# Mutating a nanobody against an RCK C-terminal domain-containing protein

The target, an RCK C-terminal domain-containing protein from Verrucomicrobiota (possibly a single domain of it): MNSRLISQRINSDPSPFVIRLSDGTRVRVAHPDFVAVSPGQVLVMGRNESVTKIDTLHIVAIEEPRRRKAKA

The starting nanobody: DVQLVESGGGLVHPGGSLRLSCAASGRTSSIRVMGWFRQAPGKDREFVAAISWSVGFTYYADSVQGRFTISRDNDKNSVYLQMNSLKPEDTAVYYCAASSAGGLSFLPEFYAYWGRGTQVTVSS

Modelled complex:
Amino acid sequence: MNSRLISQRINSDPSPFVIRLSDGTRVRVAHPDFVAVSPGQVLVMGRNESVTKIDTLHIVAIEEPRRRKAKA
Amino acid sequence: DVQLVESGGGLVHPGGSLRLSCAASGRTSSIRVMGWFRQAPGKDREFVAAISWSVGFTYYADSVQGRFTISRDNDKNSVYLQMNSLKPEDTAVYYCAASSAGGLSFLPEFYAYWGRGTQVTVSS
Repeated sequence: MNSRLISQRINSDPSPFVIRLSDGTRVRVAHPDFVAVSPGQVLVMGRNESVTKIDTLHIVAIEEPRRRKAKA
Repeated sequence: DVQLVESGGGLVHPGGSLRLSCAASGRTSSIRVMGWFRQAPGKDREFVAAISWSVGFTYYADSVQGRFTISRDNDKNSVYLQMNSLKPEDTAVYYCAASSAGGLSFLPEFYAYWGRGTQVTVSS
């Protein structure tokens, strides 16, 4: 995924979202302040100051949280 | 409005060091991210480093990682760029930039406020 799309999302809306990876992993972004976007990586800081480094080649979707779906 | 003023540029030999400063004034409470970009003649403006104002999260371009350090001083509404082990390819006009939106980005279009720039020249 082009990392510009992540930059656009964090700059337009401070609400939470999910980054979905090609292996099915989901990385939750609680607030834009905890994200850094580079050309090839997205870095997400966790509550314990841990940093998850995501290769943008493995990002397949930006998922918005929803209220209308029940768990299957 | 936010106003940004850079200082600390100059001429230095390869291997030398410089420290850039950027002082913010005006509505500084709106700032969420501050950083540095640079532009060499005939090239596009490129990301150098940035720091999150509230969290202190830093990010560096690969070309400067390990040589440059960004820091901030909340009391002075300022950010600094310590540049060590300078190389001729570091020669550029260095711009301070700020964003009122959260999240660090390498893309200049996500920064609303810019300084006028300070020249750094690394020459043997």

The site spans a target helix carrying Arg4, Ser7, Gln8 and Asn11, and a stretch of loop and strand from Pro32 to Pro39, flanked by Leu43 and Met45. The binder's CDR2 loop covers the largely hydrophobic strand surface, while CDR3 pairs with the strand's backbone and reaches over to the helix. Residues are numbered sequentially along each chain, not by an antibody scheme.

All structures and binding outcomes here are computed, and none is measured. Each round mutates the working design, meaning the best so far, and is compared with it.

## Round 1: valine 55 to glycine

When valine 55 to glycine is introduced, predicted binding declines. The binder's Val55, in CDR2, rests against the target's Asp33, Phe34 and Met45, whereas glycine makes no lasting contact. Removing the side chain probably leaves this hydrophobic patch uncovered, and valine stays.

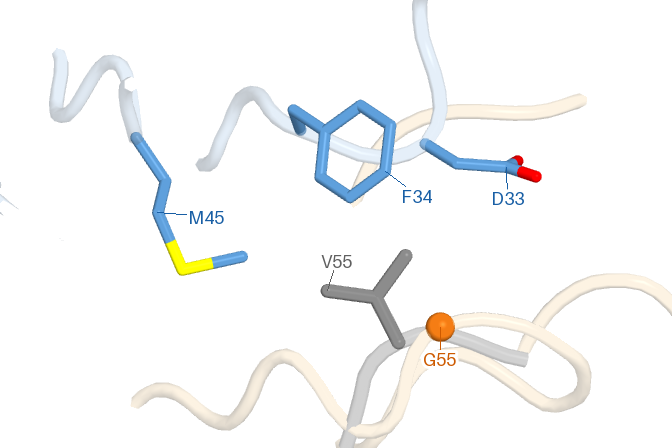
Valine 55 to glycine, with the old side chain in gray, the new residue in orange and the target's Asp33, Phe34 and Met45 in blue. In every panel, a dashed line is a polar contact in that particular model; the discussion ignores those that don't recur across predictions.

## Round 2: serine 52 to arginine

In this binder, serine 52 to arginine sharply reduces predicted binding. Ser52 in CDR2 only grazes the target's Asp33, and the arginine variant yields no reliable bound structure. Opposite charges might seem a natural match, but arginine may simply be too long for the space. Serine stays.

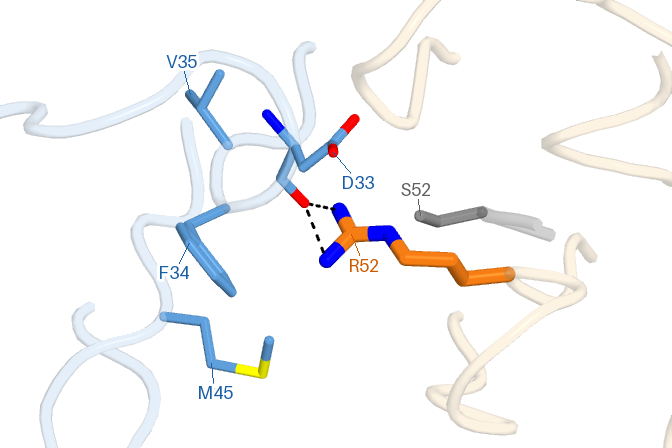
Serine 52 to arginine, with target residues Asp33, Phe34, Val35 and Met45.

## Round 3: leucine 107 to isoleucine

Leucine 107 to isoleucine seems inconsequential for predicted binding. Either side chain at this CDR3 position lies against the target's Arg4, suggesting that the contact tolerates a shift in branching. With nothing gained, leucine remains.

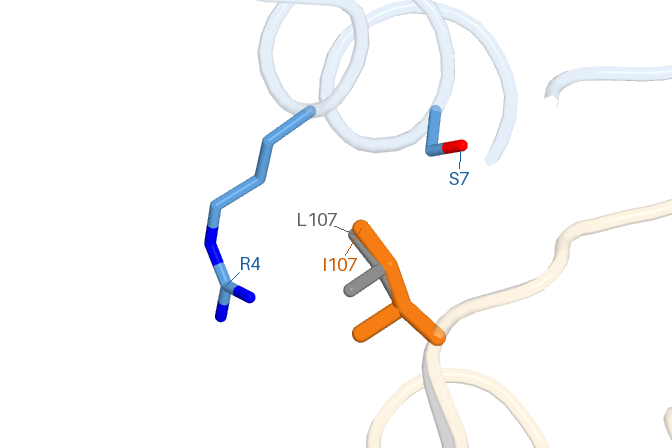
Leucine 107 to isoleucine, near target residues Arg4 and Ser7.

## Round 4: alanine 101 to glycine

Alanine 101 to glycine, within CDR3, has a neutral influence on modelled binding. Alanine's methyl group sits against the target's Asn11, which glycine scarcely reaches. That small contact apparently contributes little, and the working design is unchanged.

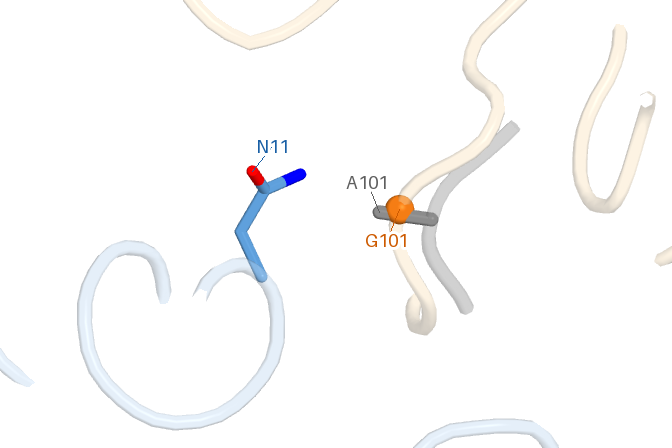
Alanine 101 to glycine, beside the target's Asn11.

## Round 5: alanine 101 to glutamine

Given alanine 101 to glutamine, the binder is expected to bind much as before. Glutamine could in principle hydrogen-bond with the target's Asn11, but it only brushes the residue that alanine leans on. The position appears to accept both smaller and larger residues, and alanine stays.

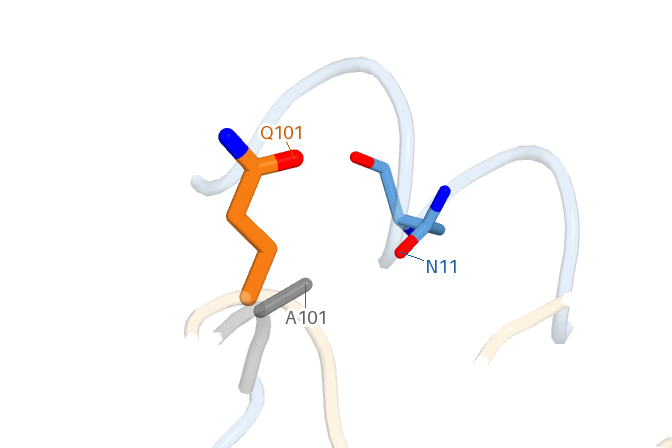
Alanine 101 to glutamine, beside the target's Asn11.

## Round 6: phenylalanine 57 to tyrosine

When phenylalanine 57 to tyrosine enters the working design, predicted binding falls. Phe57 in CDR2 nestles among the target's Phe34, Val35, Ala36, Leu43 and Met45, while tyrosine retains only Ala36 and Met45. A hydroxyl is costly to bury without a hydrogen-bond partner, so it may push the ring out of place. Phenylalanine is kept.

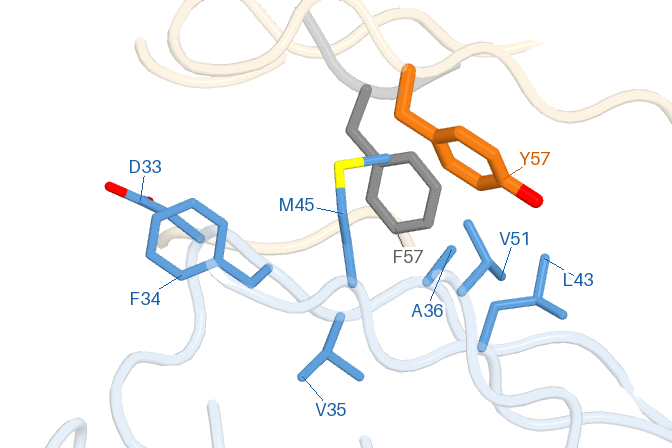
Phenylalanine 57 to tyrosine, among target residues including Phe34, Val35, Ala36, Leu43 and Met45.

## Round 7: serine 54 to arginine, serine 99 to arginine and serine 100 to threonine

Together, serine 54 to arginine, serine 99 to arginine and serine 100 to threonine boost predicted binding. In CDR2, Arg54 replaces serine's hydrogen bond to the target's Asp33 with a salt bridge. In CDR3, Arg99 hydrogen-bonds to the target's Asn11, which serine hardly reached. Position 100 has no consistent contact before or after.

The arginines' reach and polar tips plausibly suit these partners, but this round cannot divide the credit. All three mutations are carried forward.

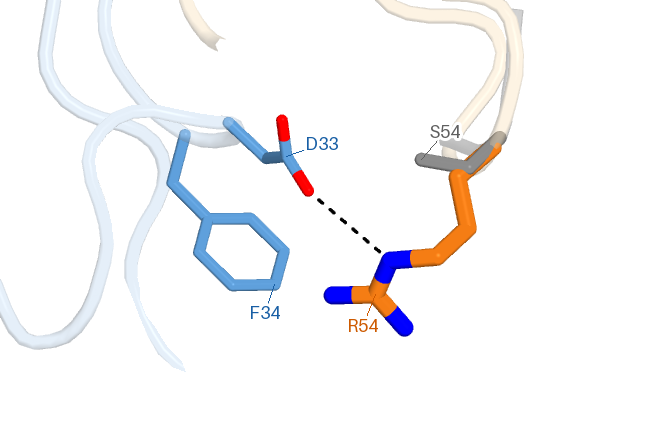
Serine 54 to arginine, with the target's Asp33 and Phe34.

## Round 8: tyrosine 59 to histidine, glycine 103 to serine and phenylalanine 106 to valine

Combining tyrosine 59 to histidine, glycine 103 to serine and phenylalanine 106 to valine appears highly unfavorable to predicted binding. His59 in CDR2 keeps tyrosine's contacts with the target's Ala36 and Leu43 but loses Ser38, hydrogen bond included. In CDR3, Ser103 touches the target's Ile10, Pro32 and Val35 but gives up glycine's backbone bond to Pro32. Val106 keeps the backbone bond to the target's Val37 and contact with Ser38, yet no longer packs against Val37 or Pro39.

The binder's Ala101 and Ser105 also release the helix, Leu107 shifts from the target's Arg4 to Pro39, and Ser52 gains a bond to Asp33's backbone. CDR3 seems to have been displaced, though no single mutation can be blamed. None is kept.

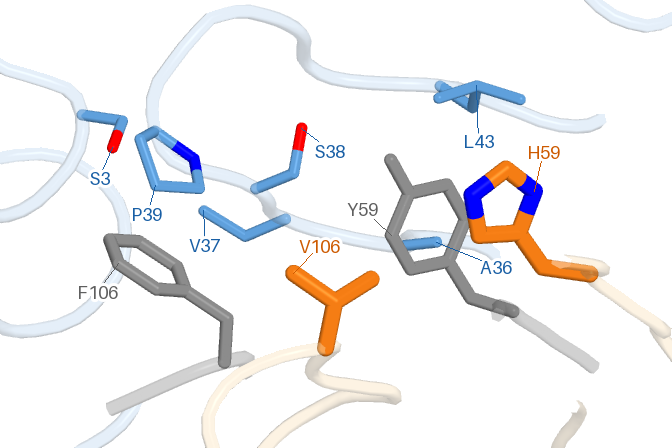
Phenylalanine 106 to valine and tyrosine 59 to histidine, with the target's Ala36 through Pro39 and Leu43.

## Round 9: phenylalanine 106 to threonine

On its own, phenylalanine 106 to threonine disfavors modelled binding. Threonine preserves the backbone bond to the target's Val37, adds a side-chain bond to that backbone and still touches Ser38. Like valine, though, it loses the ring's packing against Val37 and Pro39. An extra hydrogen bond apparently cannot replace that broad nonpolar contact, so phenylalanine stays.

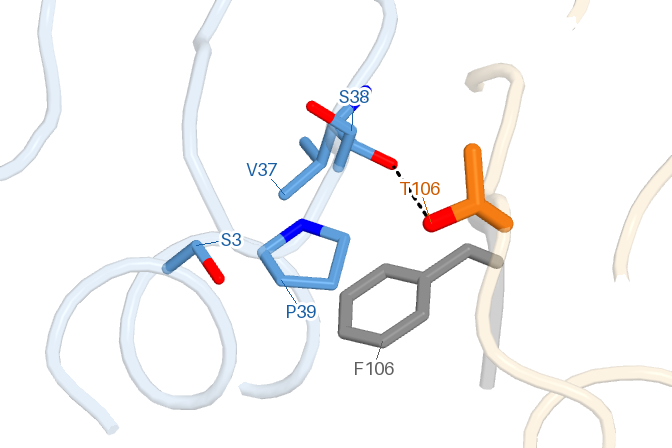
Phenylalanine 106 to threonine, near the target's Ser3, Val37, Ser38 and Pro39.

## Round 10: serine 105 to threonine

With serine 105 to threonine, the binder is predicted to bind more readily. Both residues hydrogen-bond from CDR3 to the target's Ser7, so the contacts do not explain the gain. Threonine's branching may steady the loop while preserving the hydroxyl. Thr105 joins the working design.

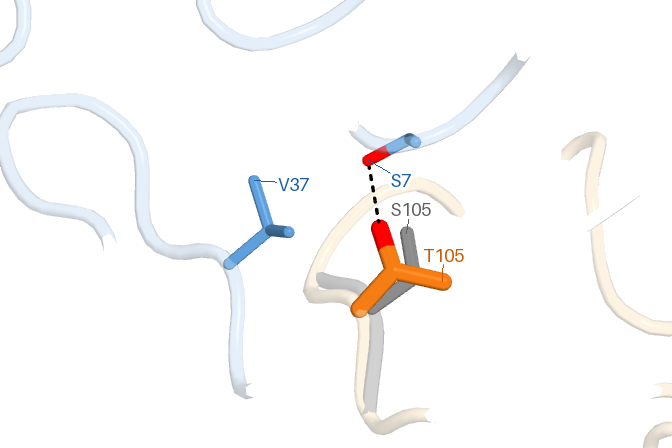
Serine 105 to threonine, with the target's Ser7 and Val37.

## Round 11: arginine 99 to valine

When arginine 99 to valine is introduced, predicted binding weakens. Short and nonpolar, valine loses the hydrogen bond to the target's Asn11 and finds no other stable contact. The binder's Tyr59 and Gly103 also lose hydrogen bonds, and Ala101 leaves Asn11.

Some contacts appear: the binder's Phe57 meets Leu43 and Val51, and Arg54 regains its Asp33 salt bridge, which had lapsed in the working design. These apparently do not compensate. Arg99 stays, and the result suggests it contributed to the gain in round 7.

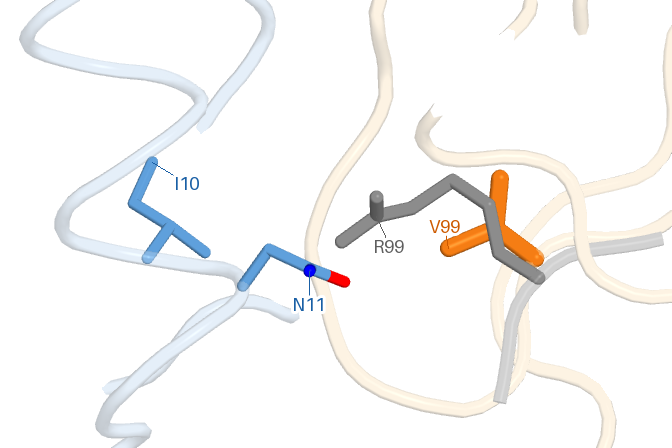
Arginine 99 to valine, near the target's Ile10 and Asn11.

## Round 12: glycine 102 to isoleucine

In this binder, glycine 102 to isoleucine greatly reduces predicted binding. Gly102 in CDR3 skims the target's Ile10, Pro32 and Asp33, and with isoleucine the complex cannot be modelled with confidence. There may be no room for a branched side chain, or the loop may need glycine's backbone freedom. Glycine remains.

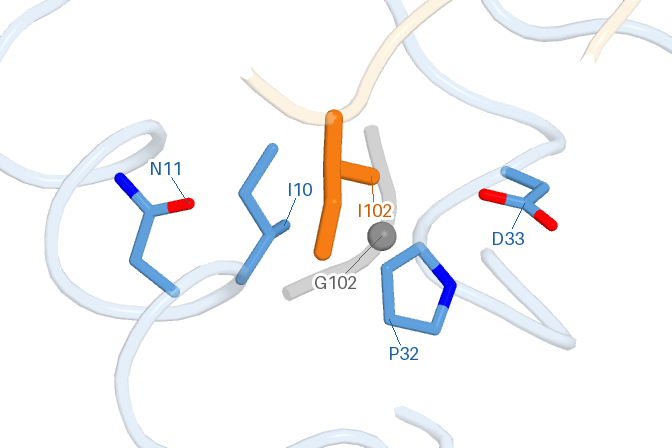
Glycine 102 to isoleucine, with the target's Ile10, Asn11, Pro32 and Asp33.

## Round 13: tyrosine 59 to lysine

Tyrosine 59 to lysine seems strongly unfavorable to modelled binding. Tyr59 lies against the target's Ala36, Ser38 and Leu43 and hydrogen-bonds to Ser38, whereas the lysine variant has no dependable placement on the target. A flexible, charged chain is probably a poor substitute for a flat ring with a well-placed hydroxyl. Tyrosine stays.

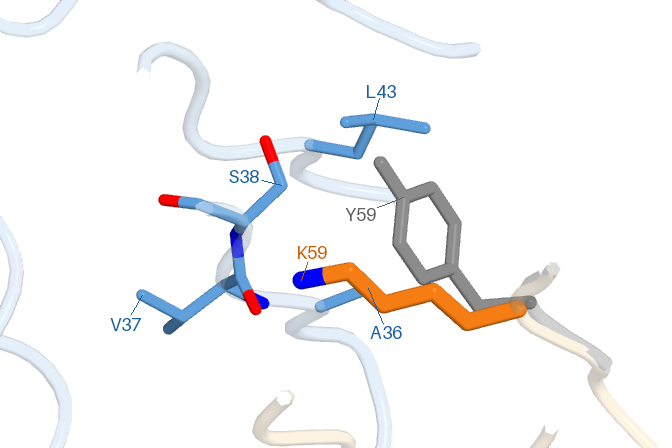
Tyrosine 59 to lysine, laid onto the earlier design's pose beside the target's Ala36, Val37, Ser38 and Leu43.

## Round 14: serine 52 to asparagine

Serine 52 to asparagine has a neutral effect on predicted binding. Where serine only skirts the target's Asp33, asparagine presses against it and hydrogen-bonds to both its side chain and backbone. This modest residue seems to fit where arginine did not, but its new bonds may merely replace bonds to water. Serine is retained.

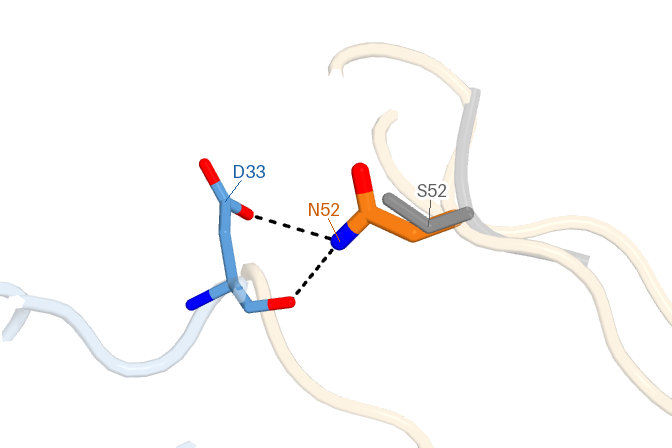
Serine 52 to asparagine, beside the target's Asp33.

## Round 15: valine 55 to tryptophan

Carrying valine 55 to tryptophan, the binder is expected to bind about as before. Valine by now contacts just the target's Phe34. Tryptophan keeps that contact, and also packs against and hydrogen-bonds to Asp33. Taken with the glycine result, this suggests that covering Phe34 matters and extra bulk adds little. Valine stays.

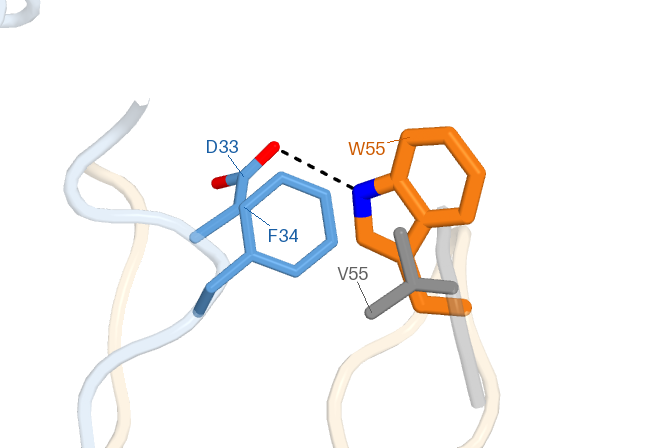
Valine 55 to tryptophan, with the target's Asp33 and Phe34.

## Round 16: arginine 54 to proline, threonine 105 to tyrosine and phenylalanine 110 to tyrosine

When arginine 54 to proline, threonine 105 to tyrosine and phenylalanine 110 to tyrosine are introduced together, predicted binding drops steeply. Beforehand, Arg54 only grazes the target's Asp33, Thr105 bonds to Ser7, and Phe110 in CDR3 lies along Ser7, Gln8 and Asn11. Afterward, no trustworthy complex emerges. Proline could distort CDR2, or either tyrosine could crowd the helix, but the causes cannot be separated. All three are dropped.

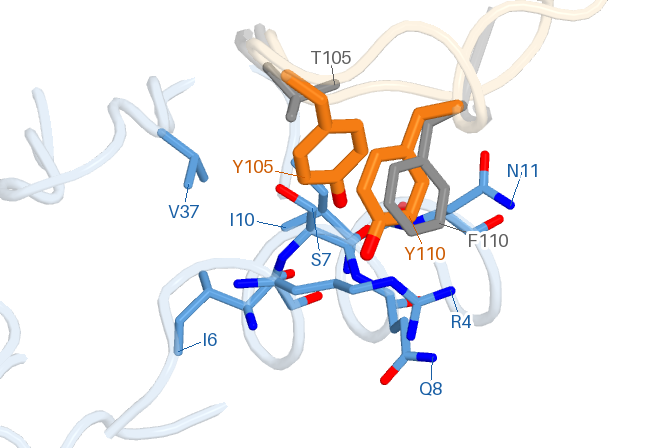
Phenylalanine 110 to tyrosine and threonine 105 to tyrosine, laid onto the earlier design's pose near target residues including Ser7, Gln8, Asn11 and Val37.

## Round 17: tryptophan 53 to arginine

In this binder, tryptophan 53 to arginine boosts predicted binding. Neither residue at this CDR2 position makes sustained contact with the target, so the contacts offer no explanation. An indirect effect on loop shape or charge is possible. Arg53 is carried forward.

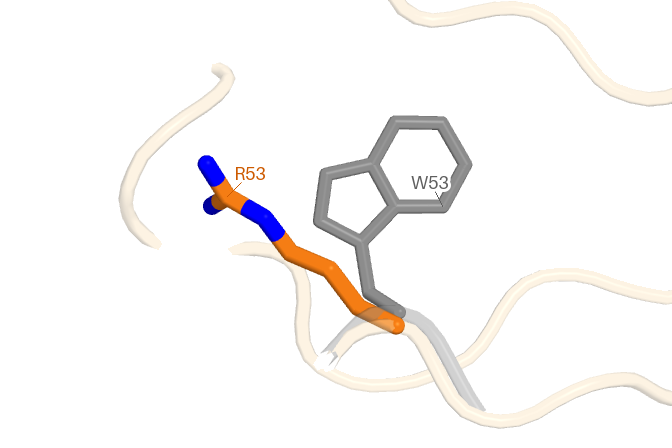
Tryptophan 53 to arginine, with no target residue close enough to be drawn.

## The final design

The best design overall: DVQLVESGGGLVHPGGSLRLSCAASGRTSSIRVMGWFRQAPGKDREFVAAISRRVGFTYYADSVQGRFTISRDNDKNSVYLQMNSLKPEDTAVYYCAARTAGGLTFLPEFYAYWGRGTQVTVSS

It differs from the start by Arg53, Arg54, Arg99, Thr100 and Thr105. Its predicted binding is far better, and its interface is modelled with confidence. Of the new residues, only Arg99 and Thr105 make steady target contacts.

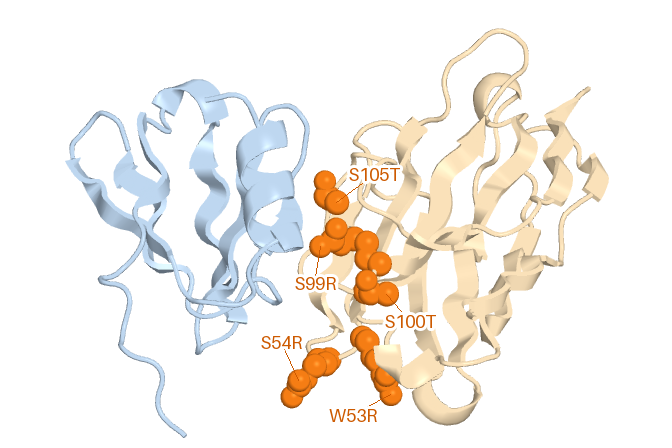
The final complex, with the target in pale blue, the binder in pale orange and the side chains that differ from the start as orange spheres.

## What this target wants

On the target's strand and adjoining loops, the predictions favor hydrophobic cover. The binder's position 55 needs a side chain against Phe34, with valine and tryptophan both serving. Phenylalanine suits 57, tyrosine at 59 combines packing with a bond to Ser38, and phenylalanine at 106 reaches Pro39. Backbone bonds from the binder's Gly103, Leu104 and Phe106 fasten CDR3 to the target's Pro32, Val35 and Val37.

Along the helix, they favor arginine at 99 to reach Asn11 and threonine at 105 to bond with Ser7. The binder's Glu109 salt bridge to Arg4 and Phe110 packing persist, although neither is tested alone. Positions 101 and 107 accept the substitutions tried, and arginine is preferred to tryptophan at 53 for unclear reasons.

The predictions argue most strongly against arginine at 52, lysine at 59 and isoleucine at 102. They also disfavor glycine at 55, tyrosine at 57, valine at 99 and threonine at 106. Extra hydrogen bonds at 52, 55 and 106 bring no predicted gain, so preserve the aromatic packing and the close fit of CDR3 first.